The target is thioredoxin.

Target sequence: MSEQIKHISDASFEQDVVKSDKPVLLDFWAEWCGPCKMIAPILDEVAKDYGDKLQIAKINVDENQATPAKFGVRGIPTLILFKNGAVAAQKVGALSKSQLTAFLDSHL

Starting minibinder sequence: QNPFRGMSEREKRDYIIRLLERLARRVRRNGGSSRELEEMERRILRDLYEMIFDDQEFAREIYRRMKELIREYRRSQ

Co-folded model of the target and the binder:
């Protein structure tokens, strides 16, 4: 179990993402989403690899509807990278670890 | 490694709807134990996960209906 990944909500989004002192990679997921489950271990690995450079967070779209709507999230998994409280980049769909690393390195 | 790989989208929809209808019937009769309903819920979630629907809104709706049925059961206890 990775203790580096935060499970956030609509209520905590402002504090956990907007007010974060470091970049946040936010994963939009649901229990019914097979591809979401496929990328979970990759996110665990990336959290370890990037350490203090990045905070990974997850938001369940069935329990939290406001944040997905705000950012126009229509398909899952969706990964949105926030820097200084603003959207820096996003990716829709499951990624391999190398694809995720390339994405992060391009935008961090 | 997906056991549903050979099924068309229509076949997958039909299959999961039948599971949901079975759950609905059990809840309406107020039959079965909490354990039986939990087993049916786990089966539907696992199959939703493994079937991987092209139409994610359909998959989400099945999930929402399943959770509603479980809530109805719990309210009737």
């Amino acid at each position: 179990m990775s203790e580096q990944i935060k499970h956030i909500s609509d209520a905590s989004f402002e504090q956990d993402v907007v007010k974060s002192d470091k970049p946040v990679l936010l994963d939009f997921w649901a229990e019914w989403c097979g591809p979401c489950k496929m990328i979970a271990p990759i996110l665990d690995e990336v959290a370890k690899d990037y350490g203090d450079k990045l905070q990974i967070a997850k938001i369940n779209v069935d329990e939290n509807q406001a944040t997905p709507a705000k950012f126009g999230v229509r398909g899952i998994p969706t990964l949105i990278l926030f820097k200084n409280g603003a959207v820096a980049a996003q990716k829709v769909g499951a990624l391999s670890k190398s694809q995720l690393t390339a994405f992060l390195d391009s935008h961090l | 490694q997906n056991p549903f790989r050979g099924m068309s989208e229509r076949e997958k929809r039909d299959y999961i709807i039948r599971l949901l209808e079975r759950l609905a019937r059990r809840v309406r009769r107020n039959g079965g134990s909490s354990r039986e309903l939990e087993e049916m819920e786990r089966r539907i979630l696992r199959d939703l996960y493994e079937m991987i629907f092209d139409d994610q809104e359909f998959a989400r709706e099945i999930y929402r209906r399943m959770k509603e049925l479980i809530r109805e059961y719990r309210r009737s206890q």

Nothing here was measured in a laboratory: the structures are computed, and each outcome is judged from the modelled interface.

Trial 1 makes the replacement A59V in the binder's third helix, and the modelled interface improves. Like alanine before it, valine rests against the target's Trp32, though with more nonpolar surface to offer the ring. The binder's Tyr49 gains a hydrogen bond to the backbone of target Glu31. Meanwhile, binder Leu48 loses touch with Trp32, Ile52 leaves target Pro35, and Tyr63 gives up its hydrogen bond to Glu31. With so much shifting, the benefit may lie in how the whole binder settles. Val59 is carried forward.

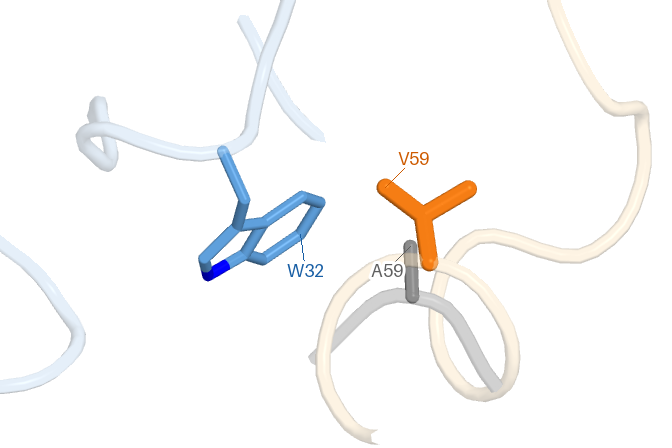
A59V beside target Trp32, with the old side chain in gray, the new one in orange and the target's residues in blue. Each close-up shows one of several predicted models, with close polar atoms joined by dashes; the text counts only contacts that most of the models share.

Trial 2 tries R60F, and predicted binding is greatly reduced. The binder's Arg60, also in the third helix, lies against target Trp32 and forms a salt bridge with target Asp62. Phenylalanine could pack against a tryptophan but has no charge to offer an aspartate, which may be why the variant finds no reliable placement. Arg60 stays.

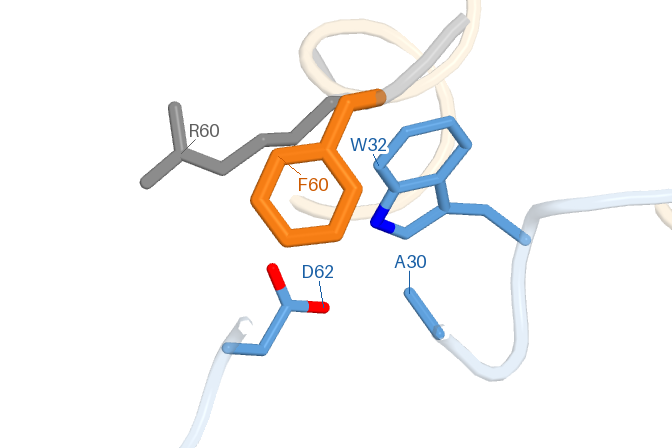
R60F laid onto the earlier design's pose, with target Ala30, Trp32 and Asp62.

With Y49R + F53P + Q56E in trial 3, the modelled interface deteriorates sharply. In the best design so far, Tyr49 of the second helix lies along target Trp32, Cys33, Gly34 and Lys37. Gln56 of the third helix touches target Trp32 and Ile76 and hydrogen-bonds to the Ile76 backbone, while loop residue Phe53 has no lasting contact. Arginine might be repelled by Lys37, proline restricts the loop, and glutamate lacks glutamine's hydrogen-bond donor. Any of these could explain why the binder no longer docks convincingly, and none is kept.

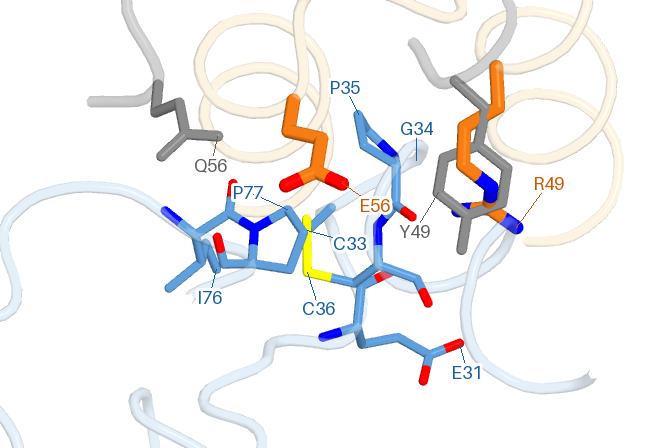
Y49R and Q56E superimposed on the earlier design's pose, with target Glu31, Cys33, Gly34, Pro35, Cys36, Ile76 and Pro77.

Trial 4 tests L45I and leaves predicted binding essentially unchanged. The binder's Leu45, in the second helix, only grazes target Glu31, and isoleucine makes no persistent contact with the target. Exchanging two hydrophobic side chains of equal size seems to matter little here, and leucine remains.

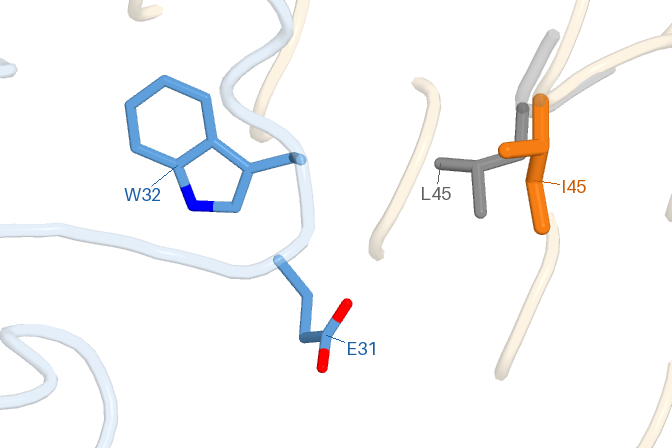
L45I near target Glu31 and Trp32.

Y49Q, in trial 5, improves the modelled interface. Glutamine preserves the tyrosine's hydrogen bond to the backbone of target Glu31 and still packs against Trp32 and Gly34. It drops the contact with Cys33, but forms a hydrogen bond with Lys37, which tyrosine merely leaned on. A long, neutral amide can donate and accept hydrogen bonds at once, and that plausibly suits this polar stretch of the target. The gain comes even though binder Arg60 loses its salt bridge to target Asp62. Gln49 joins Val59 in the best design so far.

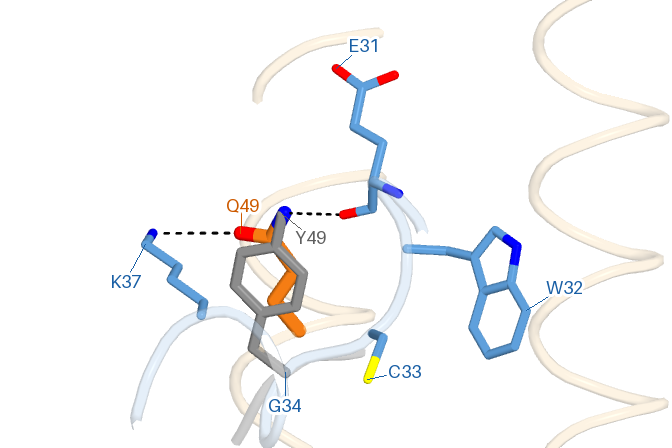
Y49Q among target Glu31, Trp32, Cys33, Gly34 and Lys37.

Trial 6 introduces R60M, and predicted binding falls steeply. At this stage the binder's Arg60 only packs on target Trp32, a job that long, flexible methionine might seem able to do. Yet the model cannot place the variant with confidence. Arginine's flat, charged tip may matter against the tryptophan ring, or near target Asp62, even without a steady salt bridge. The replacement is dropped.

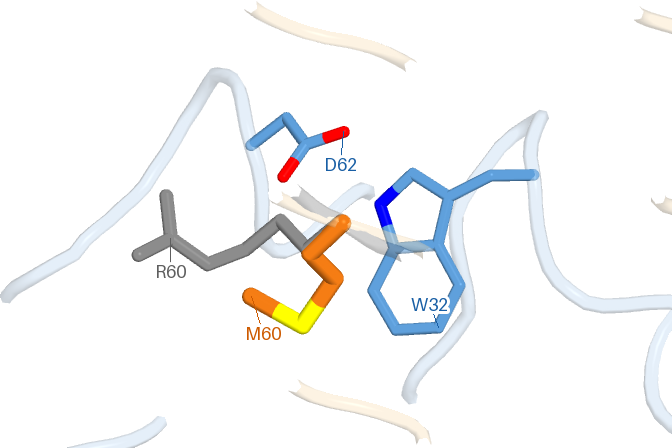
R60M laid onto the earlier design's pose, next to target Trp32 and Asp62.

Trial 7 combines L45I + Y63R + K67H, and the modelled interface deteriorates badly. Before the change, binder Leu45 touches target Glu31, Tyr63 in the third helix covers both Glu31 and Trp32, and Lys67 has no stable partner. The variant has no well-defined binding position. Since L45I alone was harmless earlier, suspicion falls on the lost ring at 63 or the lost lysine at 67, but the trial cannot separate them. All three are discarded.

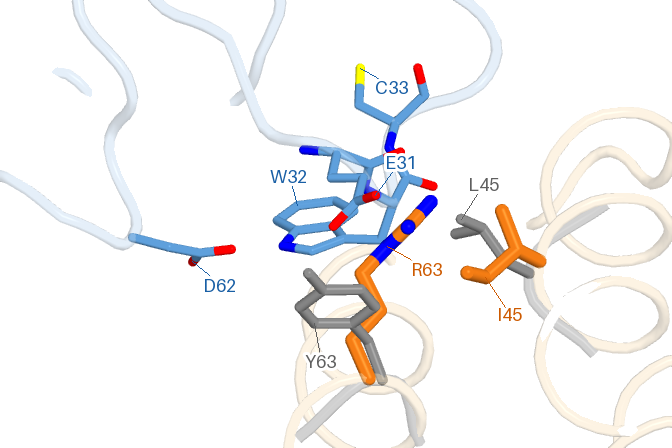
Y63R and L45I overlaid on the earlier design's pose, with target Glu31, Trp32, Cys33 and Asp62.

For Q56H + V59A in trial 8, predicted binding is much reduced, and no dependable complex emerges. Both binder positions had packed on target Trp32, and Gln56 also held the backbone of target Ile76. Alanine at 59 was compatible with docking in the starting design, so histidine is the likelier cause: its rigid ring may not reproduce glutamine's hydrogen bond. Neither replacement is adopted.

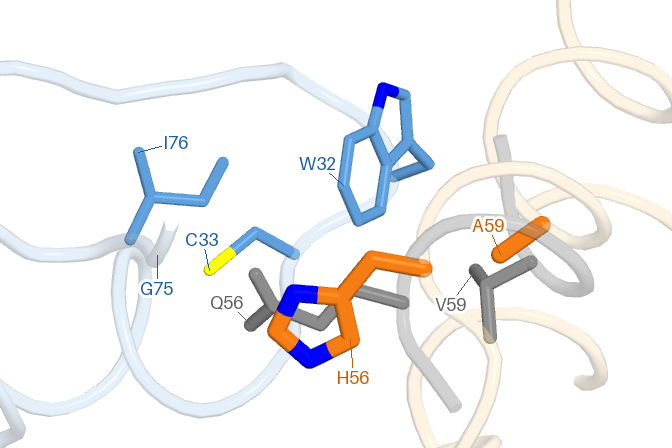
Q56H and V59A with target Trp32, Cys33, Gly75 and Ile76.

Trial 9 brings together L45V + Q49R + R60W, and the modelled interface is far poorer. Valine shortens the binder side chain touching target Glu31. Arginine puts a positive charge where Gln49 hydrogen-bonded to target Lys37, and tryptophan removes the arginine lying on target Trp32. Each is a plausible liability, and with no trustworthy pose to inspect, the blame cannot be divided. The set is rejected.

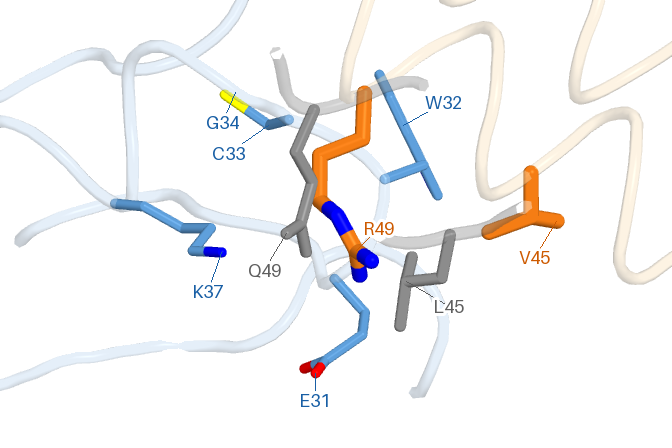
Q49R and L45V with target Glu31, Trp32, Cys33, Gly34 and Lys37.

In trial 10, Q49R + I52G + Q56E strongly reduces predicted binding, leaving the binder's placement uncertain. Its loop residue Ile52 had covered target Gly34 and Pro35, and glycine has no side chain to do so. The other replacements alter the two glutamines that hydrogen-bond to the target's backbone. Arg49 and Glu56 also appeared together in trial 3, so the loss need not be due to the glycine. Nothing is carried forward.

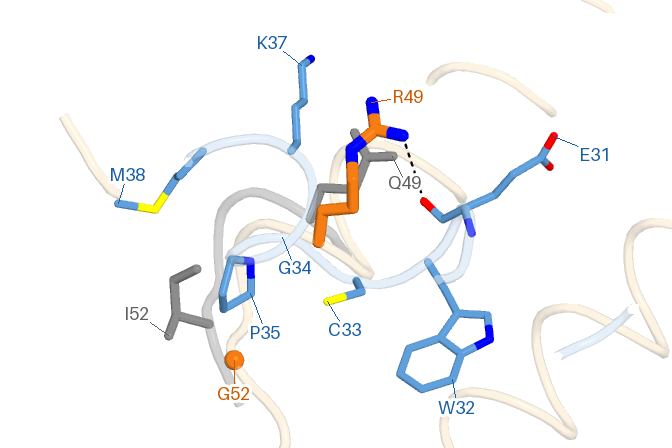
Q49R and I52G with target Glu31, Trp32, Cys33, Gly34, Pro35, Lys37 and Met38.

Trial 11 pairs L37I + L45I, both in the binder's second helix, and predicted binding is improved. Position 37 stays clear of the target with either side chain, and Ile45 packs on target Glu31 as leucine did. Elsewhere, binder Leu48 regains its contact with target Trp32, and Tyr63 comes to touch target Asp62. A subtle repositioning of the helices is possible, but the contacts at the replaced positions do not explain the gain. L45I alone was neutral in an earlier background, and L37I is untested alone, so the credit is shared. Both enter the best design so far.

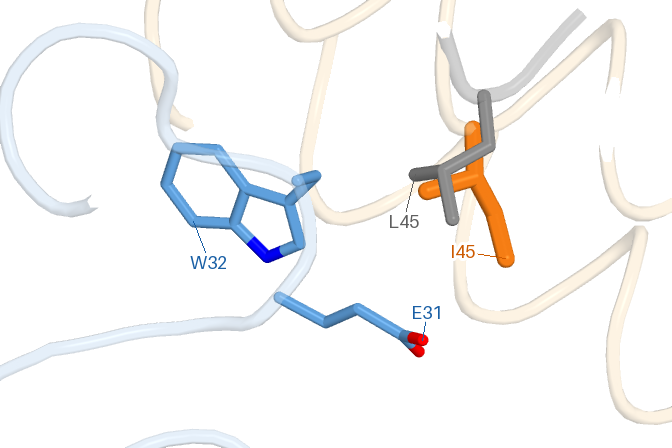
L45I alongside target Glu31 and Trp32.

Trial 12 makes the single replacement Q49N, and the modelled interface deteriorates severely. The binder's Gln49 spans the gap between the target's Glu31 backbone and Lys37, passing over Trp32 and Gly34. Asparagine carries the same amide on a chain one carbon shorter, and this variant has no credible docked structure. Reach probably matters as much as chemistry, which fits the longer tyrosine also being able to bond to Glu31. Gln49 is retained.

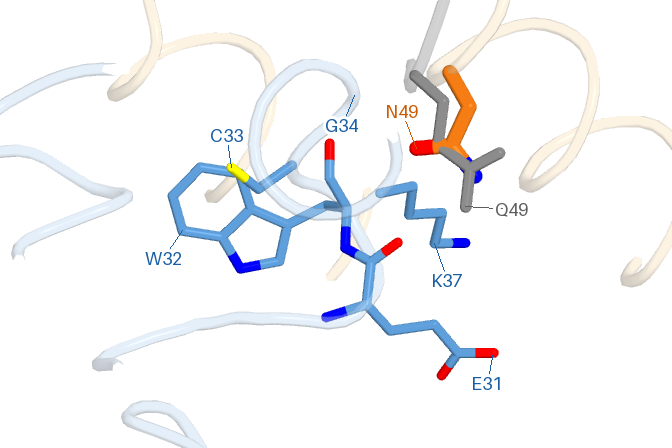
Q49N with target Glu31, Trp32, Cys33, Gly34 and Lys37.

Predicted binding drops sharply with I45V in trial 13. The binder's Ile45 touches only target Glu31, yet removing one carbon leaves the model unsure where the binder sits. So modest a contact hardly explains so large an effect. The bulk that leucine and isoleucine share may also help support the binder's own helices. Ile45 stays.

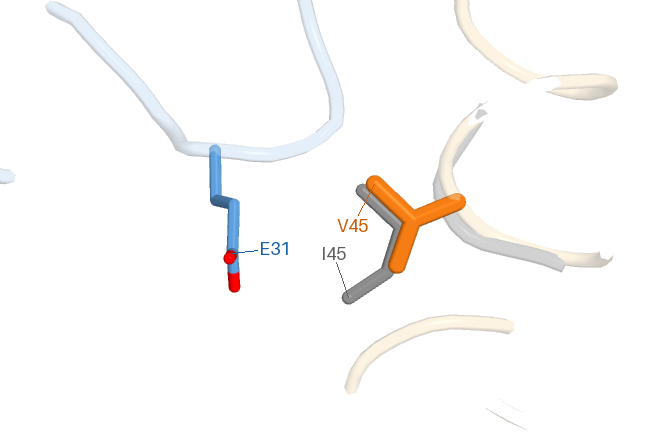
I45V laid onto the earlier design's pose, beside target Glu31.

Trial 14 applies I52E + R60A, and the modelled interface worsens greatly, with no settled pose. In the best design so far, Ile52 rests on target Pro35, and Arg60 both packs on target Trp32 and once again pairs with Asp62. Glutamate brings a charge to a nonpolar contact, while alanine is too short for either of arginine's roles. The earlier results at position 60 suggest that losing arginine could be enough by itself. Both replacements are set aside.

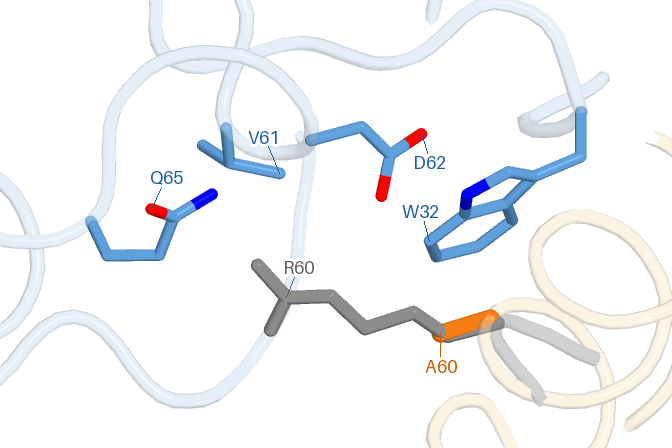
R60A placed on the earlier design's pose, with target Trp32, Val61, Asp62 and Gln65.

I45L + Y63L, tested in trial 15, reduces predicted binding by a wide margin and gives no convincing complex. The binder's Tyr63 had been hydrogen-bonding to target Glu31 and packing against Glu31, Trp32 and Asp62. Leucine offers neither a ring nor a polar group to this acidic patch. Since earlier designs docked with Leu45 against Glu31, position 63 is the more probable cause, though it is not isolated. The pair is not kept.

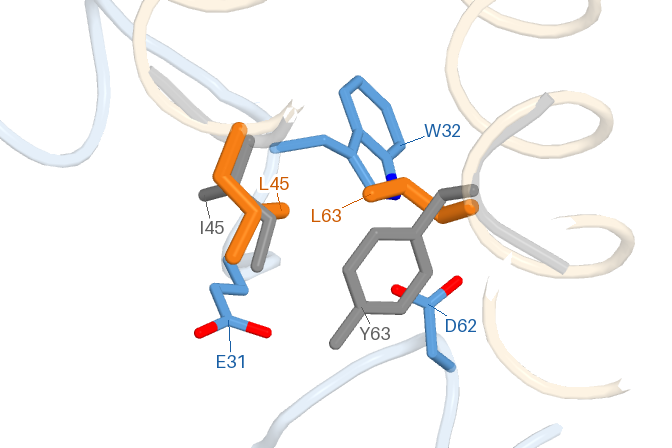
Y63L and I45L overlaid on the earlier design's pose, with target Glu31, Trp32 and Asp62.

Trial 16 combines G6N + V59A + Y63H, and the modelled interface improves. Binder position 6, in a loop, has no regular contact with the target before or after. Ala59 still packs on target Trp32, so valine is not essential there. His63 loses tyrosine's contact with target Asp62 but keeps the hydrogen bond to Glu31 and the packing on Glu31 and Trp32. A polar aromatic ring appears to be what this site accommodates, although the gain cannot be assigned to any one replacement. All three are carried forward.

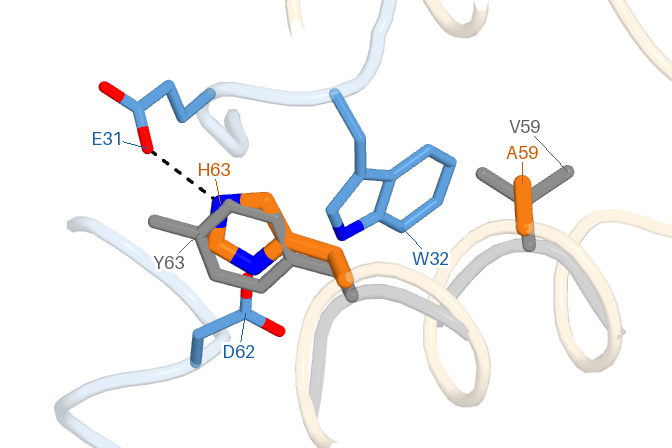
Y63H and V59A with target Glu31, Trp32 and Asp62.

With I45V + Q49E + H63L in trial 17, predicted binding is heavily reduced and the docking becomes unreliable. All three binder positions had contacted target Glu31. Glutamate at 49 might attract target Lys37, but it cannot donate a hydrogen bond to a backbone carbonyl, and leucine at 63 removes another bond to Glu31. Because I45V was already damaging alone, little can be concluded about the other two. None is adopted.

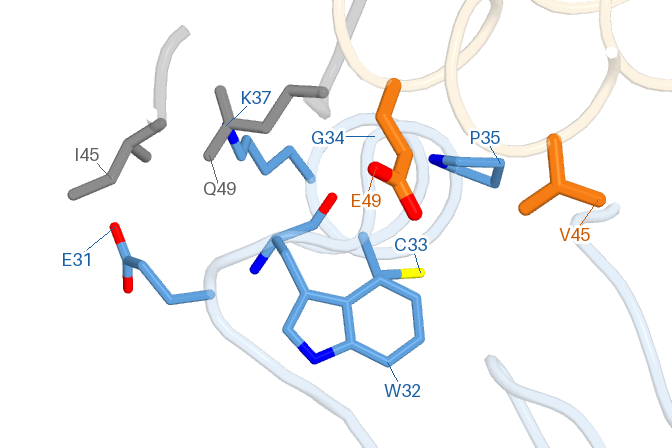
Q49E and I45V with target Glu31, Trp32, Cys33, Gly34, Pro35 and Lys37.

Trial 18 tests E36D + I45L + Q56H, and the modelled interface deteriorates markedly. Here the contacts can still be read. Position 36, in the binder's second helix, remains away from the target, and Leu45 touches target Glu31 as isoleucine did. His56 packs on target Trp32 and Ile76 but lacks glutamine's hydrogen bond to the Ile76 backbone. This suggests that packing does not make up for that bond, in line with trial 8, though the other replacements may contribute. The variant is discarded.

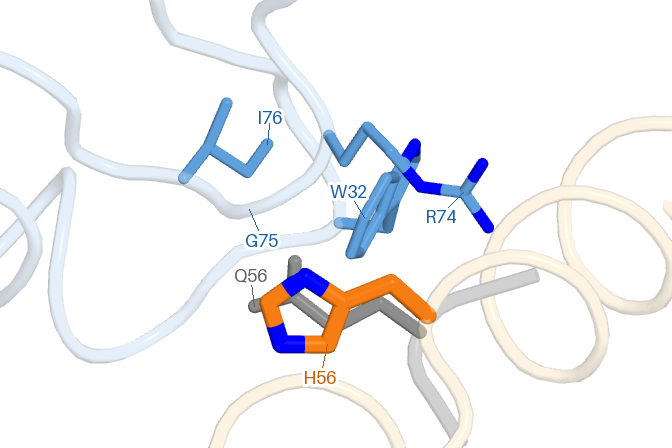
Q56H with target Trp32, Arg74, Gly75 and Ile76.

The best design overall is that of trial 16, which differs from the start by G6N + L37I + L45I + Y49Q + Y63H, position 59 having returned to alanine. Its interface is modelled with confidence, and its predicted binding is far better than the starting design's.

Final sequence: QNPFRNMSEREKRDYIIRLLERLARRVRRNGGSSREIEEMERRIIRDLQEMIFDDQEFAREIHRRMKELIREYRRSQ

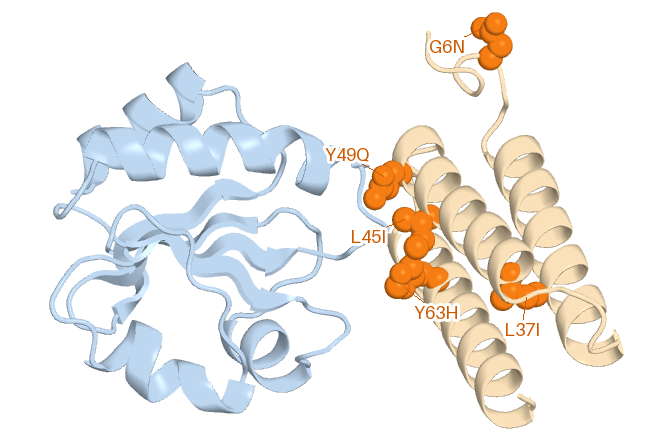
The final complex, with the target in pale blue, the binder in pale orange and the side chains that differ from the start as orange spheres.

The predictions favor a binder that surrounds the target's Trp32 and secures this packing with polar contacts on either side. Binder Leu48, Gln49, Gln56, Ala59, Arg60 and His63 all touch the tryptophan. Position 49 does best with glutamine, long enough to bond to both the target's Glu31 backbone and Lys37. Position 56 favors glutamine for the backbone of target Ile76, and position 60 favors arginine, which can lie on Trp32 and pair with Asp62. A polar ring, histidine or tyrosine, suits position 63 beside target Glu31, which also forms a salt bridge with binder Lys67 in the final design. The hydrophobic support comes from isoleucine or leucine at 45, isoleucine at 52 over target Pro35, and a small alanine or valine at 59.

The predictions argue most directly against shortening the side chains at 45 and 49 and against trading Arg60 for a hydrophobic residue. On the weaker evidence of combined replacements, they also disfavor a charge at 49, glutamate or histidine at 56, glycine or glutamate at 52, and leucine or arginine at 63.